# Reading antibody swaps against an actinomycete RNA methyltransferase

The target is an RNA methyltransferase from Actinomycetes, possibly just one domain of it: MVVLDPPRAGAGRKTVEHLSSLGARRIAYVACDPAALARDLAYFRDGGYRVRTLRVFDLFPMTHHVECVAILEPAEKGR

The starting antibody Fv, with its heavy (HC) and light (LC) chains each numbered sequentially: VH: QVQLVESGGGVVQPGRSLRLSCAASGFTDDIDIDHWVRQTTGKGLEWVAIIVDFINFTYYADSVKGRLTISRDNSKNTLYLQMNSLRVEDTALYYCAREVKDAETGEIVMAIWGQGTMVTVSS VL: DIQMTQSPSTLSASVGDRVTITCRASQSVDDLLAWYQQKPGKAPNLLIYKASSLYSGVPSRFSGSGSGTEFTLTISSLQPDDFATYYCQQDYIRWTFGQGTRVEIK

Backbone model:
Amino acid sequence: MVVLDPPRAGAGRKTVEHLSSLGARRIAYVACDPAALARDLAYFRDGGYRVRTLRVFDLFPMTHHVECVAILEPAEKGR
Amino acid sequence: QVQLVESGGGVVQPGRSLRLSCAASGFTDDIDIDHWVRQTTGKGLEWVAIIVDFINFTYYADSVKGRLTISRDNSKNTLYLQMNSLRVEDTALYYCAREVKDAETGEIVMAIWGQGTMVTVSS
Amino acid sequence: DIQMTQSPSTLSASVGDRVTITCRASQSVDDLLAWYQQKPGKAPNLLIYKASSLYSGVPSRFSGSGSGTEFTLTISSLQPDDFATYYCQQDYIRWTFGQGTRVEIK
């Protein structure tokens, strides 16, 4: 299993492409910015991954801080 | 190329409601990150809302929270903004915008915008 | 929210001039800054993202620099098509835009 805790800007396209090429069976992604998470998930989808589980924790509603944990797995019809 | 076309704007009294639509056409790359952004002469460009449909996430500017609601109908490839309890300060040109991949780098950026629909809230 | 302040508010220039527009953020936005061009009656067009990355199809006379709190958009040789209003926009924490810089014919 690979664990990601990227900066607020996200992991980014190049990092995600590299991680996808390693063939991990599970990737845990921890994010504090939902938009950066969404972009990185789109990059992972291009790399043949799908979202297995996603949990969103609104721990600090007054401060707009959100914690997201996504578990990714290879899609069955990988490329 | 993706094209976005907004509709549903008009002149309404304070306290009334409107629903804006944003129809998408052309190629789609399944990014599913859409925004509403509004523009006035006085305040310029102001971000309003985001939807990340893939993860069922929506978020709003503080100025519109509780009154405006962003949603999508994927069967129609259409984005909506439901606007309730409208105020004079909501008067603006409303754009929808979509994040897409840069053709050269693959980076996801907010590059596709509609031409806007005008909402006027006045007595 | 992060305040974005552009200078100047209005700039008069001639075709061929080098034009520089500055954007200052109230706190660091790393390199998460975009530049847009908008002409009357038209939607904003993306020029630059991540401070210095040129969006595909944008002429190379446009360039961006900066990080943290200070950013610059440069037009190396102003063309007739470049008379417009320019906005910076951060997406480090939510999305906020500068007030705009109008570039007009001298």

All structures and binding outcomes here are computer predictions, and none has been measured.

## Step 1: HC I50→R and HC F54→L

What happens when CDR-H2 gains a positive charge and gives up an aromatic ring?

Result: The calculation has no real preference, so the starting design remains the template, the best design so far. HC I50 only grazes target A35, whereas arginine packs against it and forms a salt bridge with target D33, but also sits near the like-charged target R39. HC L54 keeps the phenylalanine's contact with target L41 and loses target V51. Gains and costs may cancel.

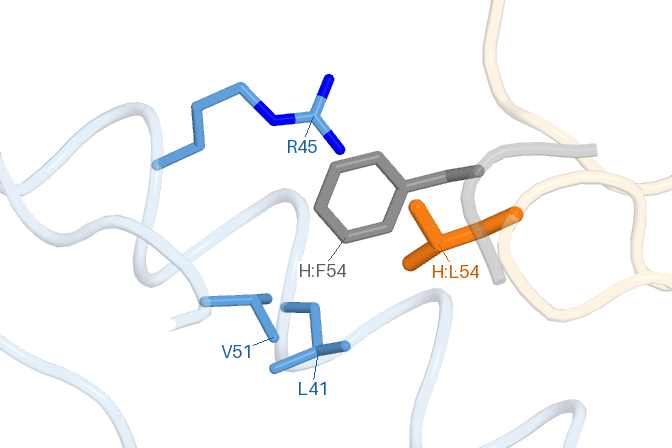
HC F54→L beside target L41, R45 and V51, with the old side chain gray, the new one orange and target residues blue. Here and below, any dashes link polar atoms that lie close in one sampled model; the text goes by what most predictions agree on, which may be fewer bonds.

## Step 2: HC Y59→A, HC E99→D and LC R94→G

How does the design respond to shorter residues in CDR-H2, CDR-H3 and CDR-L3?

Result: The calculation rates it about level, and the template stays. HC A59 and LC G94 both let go of target H64, and HC D99 lacks the glutamate's salt bridge with target R39. New contacts may compensate: the alanine packs on target P34, the glycine backbone hydrogen-bonds to target D33, and HC D32 pairs with target R45.

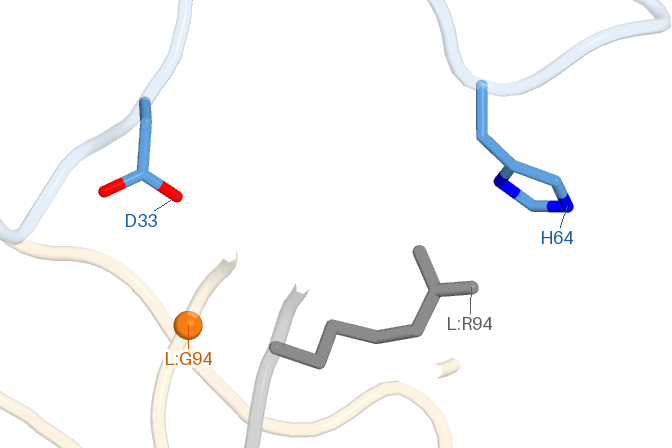
LC R94→G, shown with target D33 and H64.

## Step 3: HC V52→I, HC V109→P and LC I93→Y

What comes of larger side chains in CDR-H2 and CDR-L3, plus a proline in CDR-H3?

Result: This set is strongly disfavored by the calculation and is dropped. In the template, HC V52 rests on target A38 and LC I93 on target R8, while HC V109 makes no lasting contact. The variant cannot be placed reliably on the target. Crowding or a distorted loop could be responsible, but no single swap can be blamed.

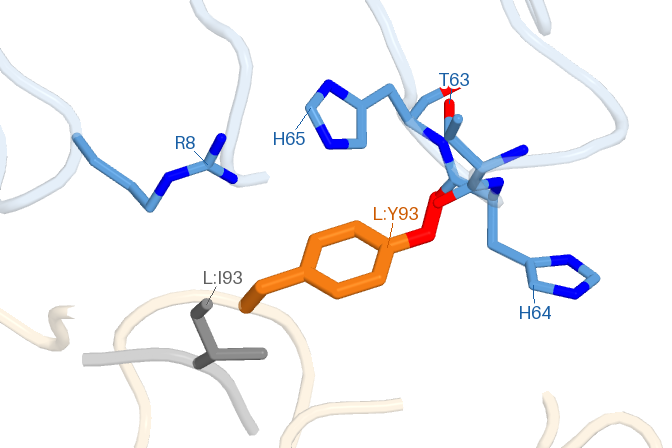
LC I93→Y, shown with target R8, T63, H64 and H65.

## Step 4: HC V52→S

Does it matter whether this small CDR-H2 residue is hydrophobic or polar?

Result: Serine is disfavored by the calculation, so valine stays. Valine packs against target A38, on a helix, and serine hardly reaches it. An alanine side chain offers a hydroxyl no hydrogen-bond partner, so the swap probably loses nonpolar contact without repayment.

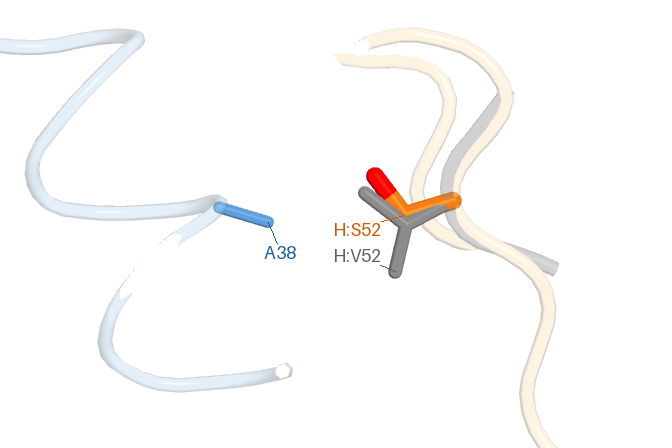
HC V52→S next to target A38.

## Step 5: HC I33→V

What difference does removing one carbon from a CDR-H1 side chain make?

Result: The calculation disfavors it heavily, and the template is unchanged. HC I33 lies against target A38 and R39, and with valine no dependable binding arrangement emerges. Isoleucine's extra reach may be needed to fill the space against this helix.

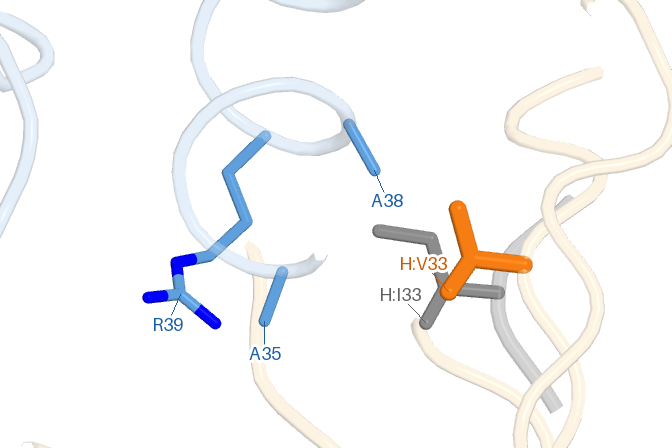
HC I33→V with target A35, A38 and R39.

## Step 6: HC D32→Y

How does an aromatic ring fare in place of an acid in CDR-H1?

Result: The calculation is essentially indifferent, and the swap is not adopted. Neither residue holds a steady contact with the target here, which probably explains the tolerance. Nearby, HC D30 gains a salt bridge with target R45, to no clear overall benefit.

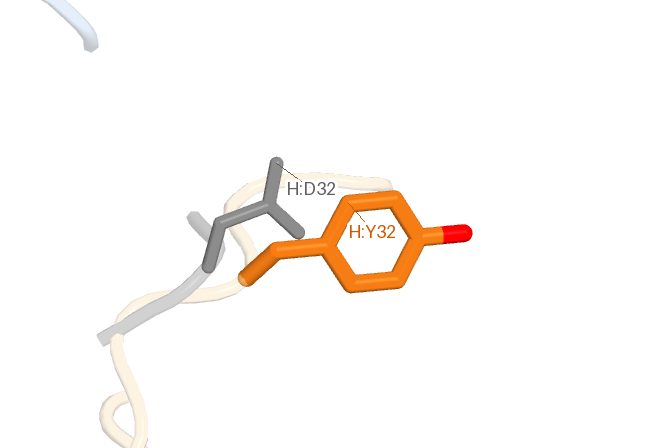
HC D32→Y, with no target residue near enough to draw.

## Step 7: HC K101→R

Does the kind of positive side chain matter in CDR-H3?

Result: Arginine is favored by the calculation, and this variant becomes the template. It preserves lysine's salt bridge with target D46 and adds a hydrogen bond to the backbone of target A42. The broad guanidinium group can serve both partners, which plausibly helps in this setting. Other contacts change too, with HC D30 pairing with target R45 and HC F54 reaching target L54.

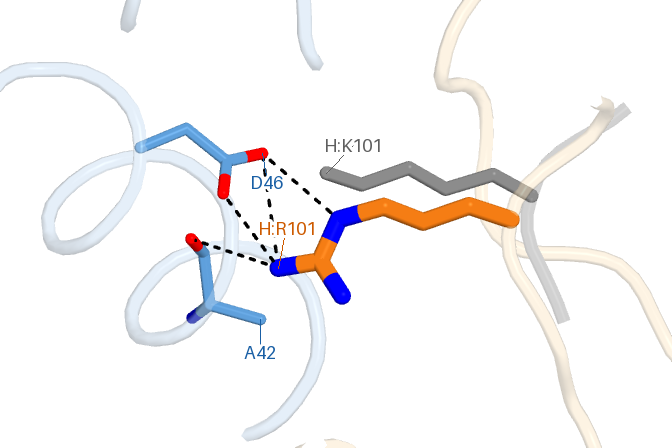
HC K101→R with target A42 and D46.

## Step 8: HC I108→L

What follows from moving the branch point of a hydrophobic CDR-H3 side chain?

Result: The calculation disfavors leucine on this template, so it is set aside. Both residues pack on target R39 and Y43 and make a backbone hydrogen bond to Y43, so local contacts do not explain the drop. The antibody does shift, however. HC F54 leaves target L54 for A42 and R45, HC I55 loses target P34, and HC R101 loses its bond to target A42. The cost may lie in this repositioning.

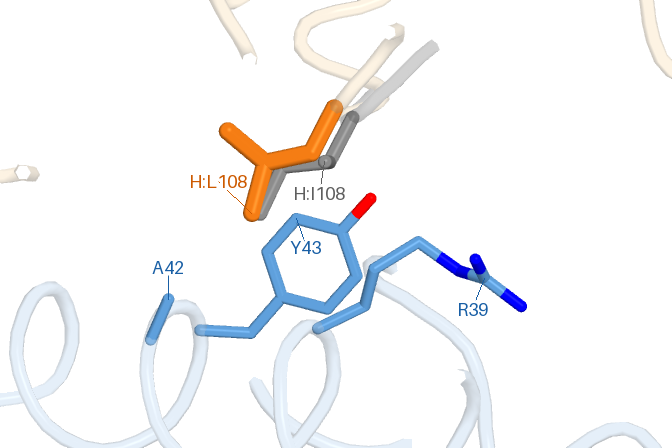
HC I108→L with target R39, A42 and Y43.

## Step 9: HC I55→L, HC F57→N and HC G106→N

How does a leucine in CDR-H2 fare alongside new asparagines in CDR-H2 and CDR-H3?

Result: The combination is disfavored by the calculation and goes no further. HC L55 adds target L37 to its contacts with P34 and L54. HC N106 hydrogen-bonds to target D46, where glycine merely brushed target R13 and Y43. HC N57 keeps target P34 but loses V66. Replacing a ring with a polar amide on this hydrophobic patch is a plausible cost, though it is not tested alone.

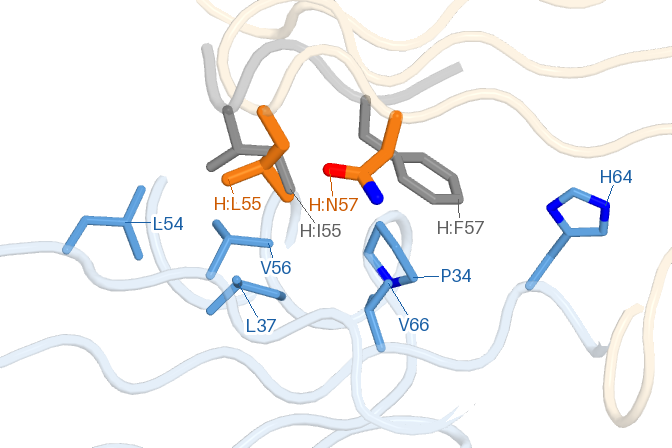
HC I55→L and HC F57→N with target P34, L37, L54, V56, H64 and V66.

## Step 10: HC Y59→F

What does the hydroxyl of this CDR-H2 tyrosine contribute?

Result: Neither version is clearly favored by the calculation, and the template keeps tyrosine. Both rings pack on target T63 and H64, suggesting that the hydroxyl adds little here.

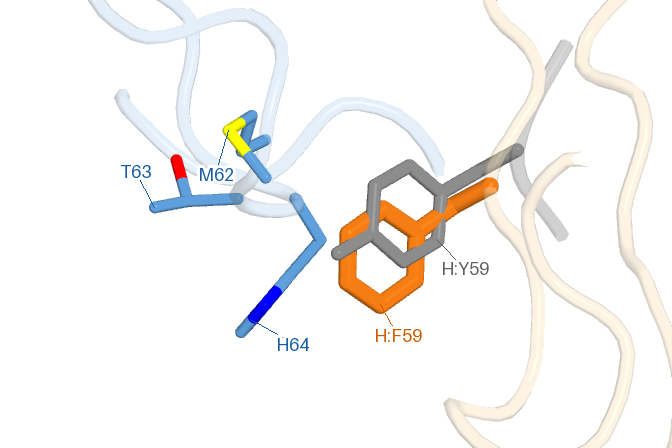
HC Y59→F with target M62, T63 and H64.

## Step 11: HC R101→Y and LC R94→H

What happens when arginines in CDR-H3 and CDR-L3 give way to rings?

Result: The calculation disfavors the pair, and both arginines stay. HC Y101 packs on target Y43 and hydrogen-bonds to target D46, but the salt bridge and the bond to target A42 are gone. LC H94 sits more fully against target H64 than arginine does. Losing the charge opposite target D46 is a likely cost, although either swap could contribute.

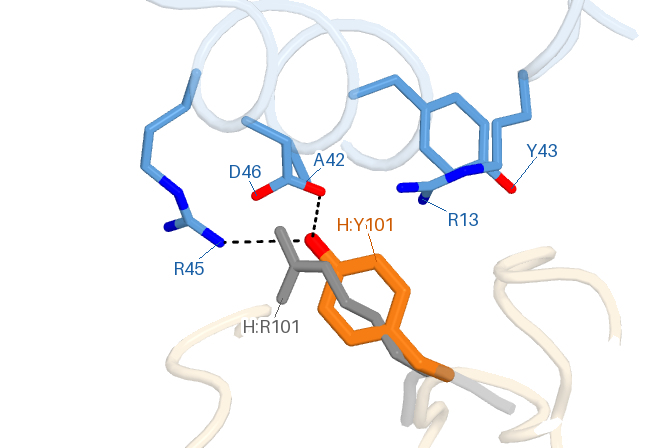
HC R101→Y with target R13, A42, Y43, R45 and D46.

## Step 12: HC I33→Y and HC I108→M

How do a tyrosine in CDR-H1 and a methionine in CDR-H3 compare with isoleucines?

Result: They are sharply disfavored by the calculation and are discarded. The template's HC I33 touches target A38, and HC I108 covers target R39 and Y43, but the variant yields no trustworthy complex. Together with step 5, this suggests that HC position 33 needs a close size match, though methionine may share the blame.

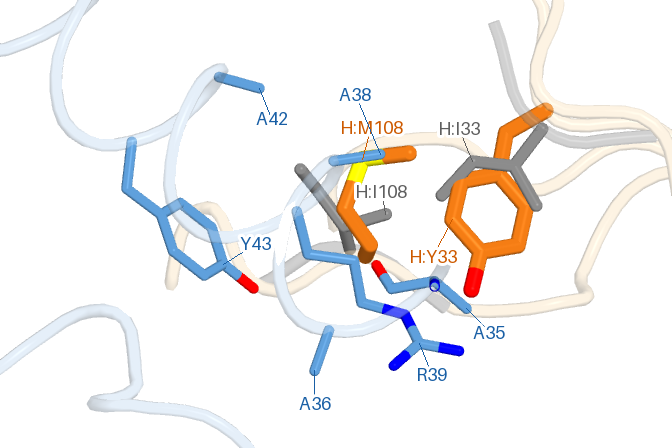
HC I33→Y and HC I108→M, laid onto the earlier design's pose, with target A35, A36, A38, R39, A42 and Y43.

## Step 13: HC I55→V and HC I108→L

What does the leucine from step 8 do when paired with a smaller CDR-H2 residue?

Result: The calculation favors the pair, which gives the new template. HC L108 keeps the isoleucine's contacts, and the antibody shifts again, bringing HC F54 onto target A42 and R45 and breaking the bond from HC R101 to target A42. HC V55 now packs on target L41, V51 and L54, whereas isoleucine touches P34 and L54.

Since valine is the only difference from step 8, it accounts for the turnaround, perhaps by fitting the shifted arrangement better. Its effect without leucine is unknown.

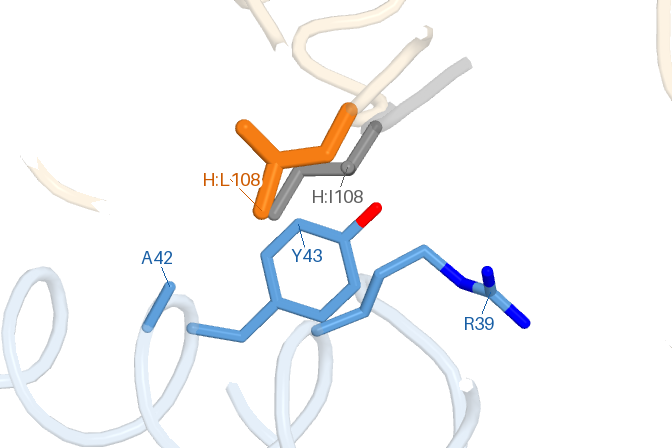
HC I108→L with target R39, A42 and Y43.

## Step 14: HC F57→S and LC Y92→R

What is the effect of exchanging aromatics in CDR-H2 and CDR-L3 for serine and arginine?

Result: This variant is severely disfavored by the calculation, leaving the template in place. HC F57 spans target P34, L37, L54 and V56, and LC Y92 lies on target R8 and A9. After the swaps, no convincing binding mode is found. Serine probably leaves the hydrophobic patch uncovered, and arginine may repel target R8, but the effects cannot be separated.

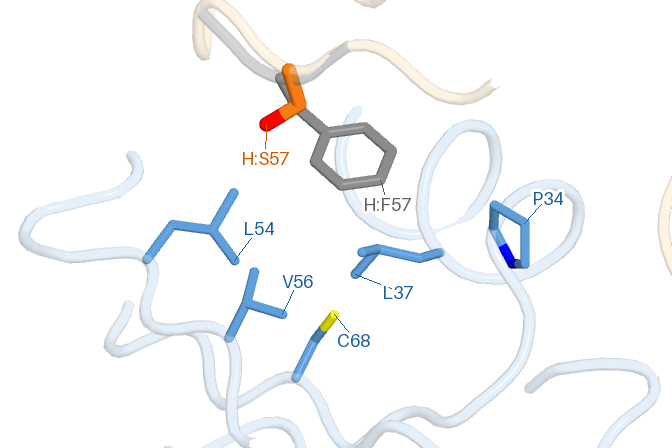
HC F57→S with target P34, L37, L54, V56 and C68.

## Step 15: HC Y59→F, HC R101→K and LC I93→S

How do phenylalanine in CDR-H2, a return to lysine in CDR-H3 and serine in CDR-L3 act together?

Result: The set is favored by the calculation and becomes the template. HC F59 packs on target P34 and V66, as tyrosine does. HC K101 retains the salt bridge with target D46, and since arginine has already lost its extra bond, the reversal may cost little. LC S93 hydrogen-bonds to target R8 instead of packing on it. The LC Y92 backbone also bonds to target R8, and HC E107 gains polar links to target R13 and Y43. These contacts may explain the gain, but no one swap can be credited.

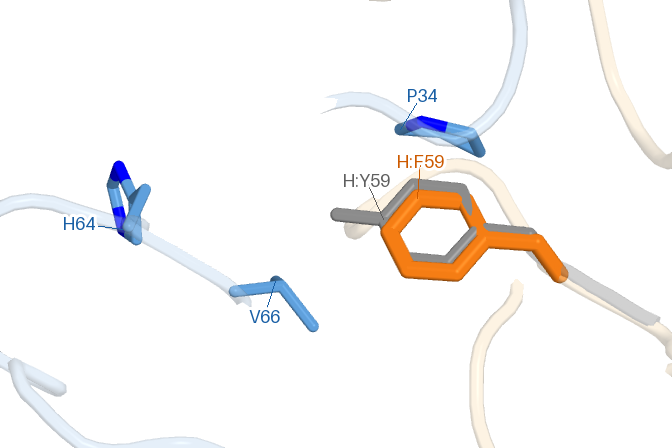
HC Y59→F with target P34, H64 and V66.

## What this target wants from a binder

The best design overall comes from step 15. It carries HC I55→V, HC Y59→F, HC I108→L and LC I93→S, has a confidently modelled interface, and is strongly favored by the calculation over the start.

Its sequence is: VH: QVQLVESGGGVVQPGRSLRLSCAASGFTDDIDIDHWVRQTTGKGLEWVAIIVDFVNFTFYADSVKGRLTISRDNSKNTLYLQMNSLRVEDTALYYCAREVKDAETGELVMAIWGQGTMVTVSS VL: DIQMTQSPSTLSASVGDRVTITCRASQSVDDLLAWYQQKPGKAPNLLIYKASSLYSGVPSRFSGSGSGTEFTLTISSLQPDDFATYYCQQDYSRWTFGQGTRVEIK

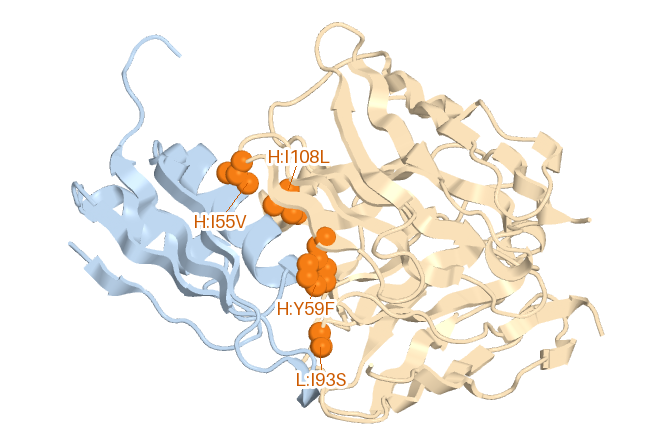
The whole final complex, with the target pale blue, the binder pale orange and side chains that differ from the start as orange spheres.

The predictions favor a well-fitted hydrophobic center. HC I33 and V52 meet target A38, while HC F54, V55, F57 and F59, with LC W95, cover the surface around target P34, L37, L41, V51, L54 and V66. HC L108 lies on target R39 and Y43, and is favored only with HC V55.

Around that center, the favored design matches charges: lysine or arginine at HC 101 for target D46, and the acids HC D32, HC E107 and LC D91 for target R45, R13 and R39, respectively. LC Y92 and S93 give target R8 a ring to lie against and hydrogen-bond partners.

The predictions argue most directly against shortening HC I33, making HC V52 polar, or introducing HC L108 alone. With less certainty, because these swaps come in groups, they discourage bulk at HC 33, small polar residues at HC 57, loss of charge at HC 101, and a positive charge at LC 92, beside target R8.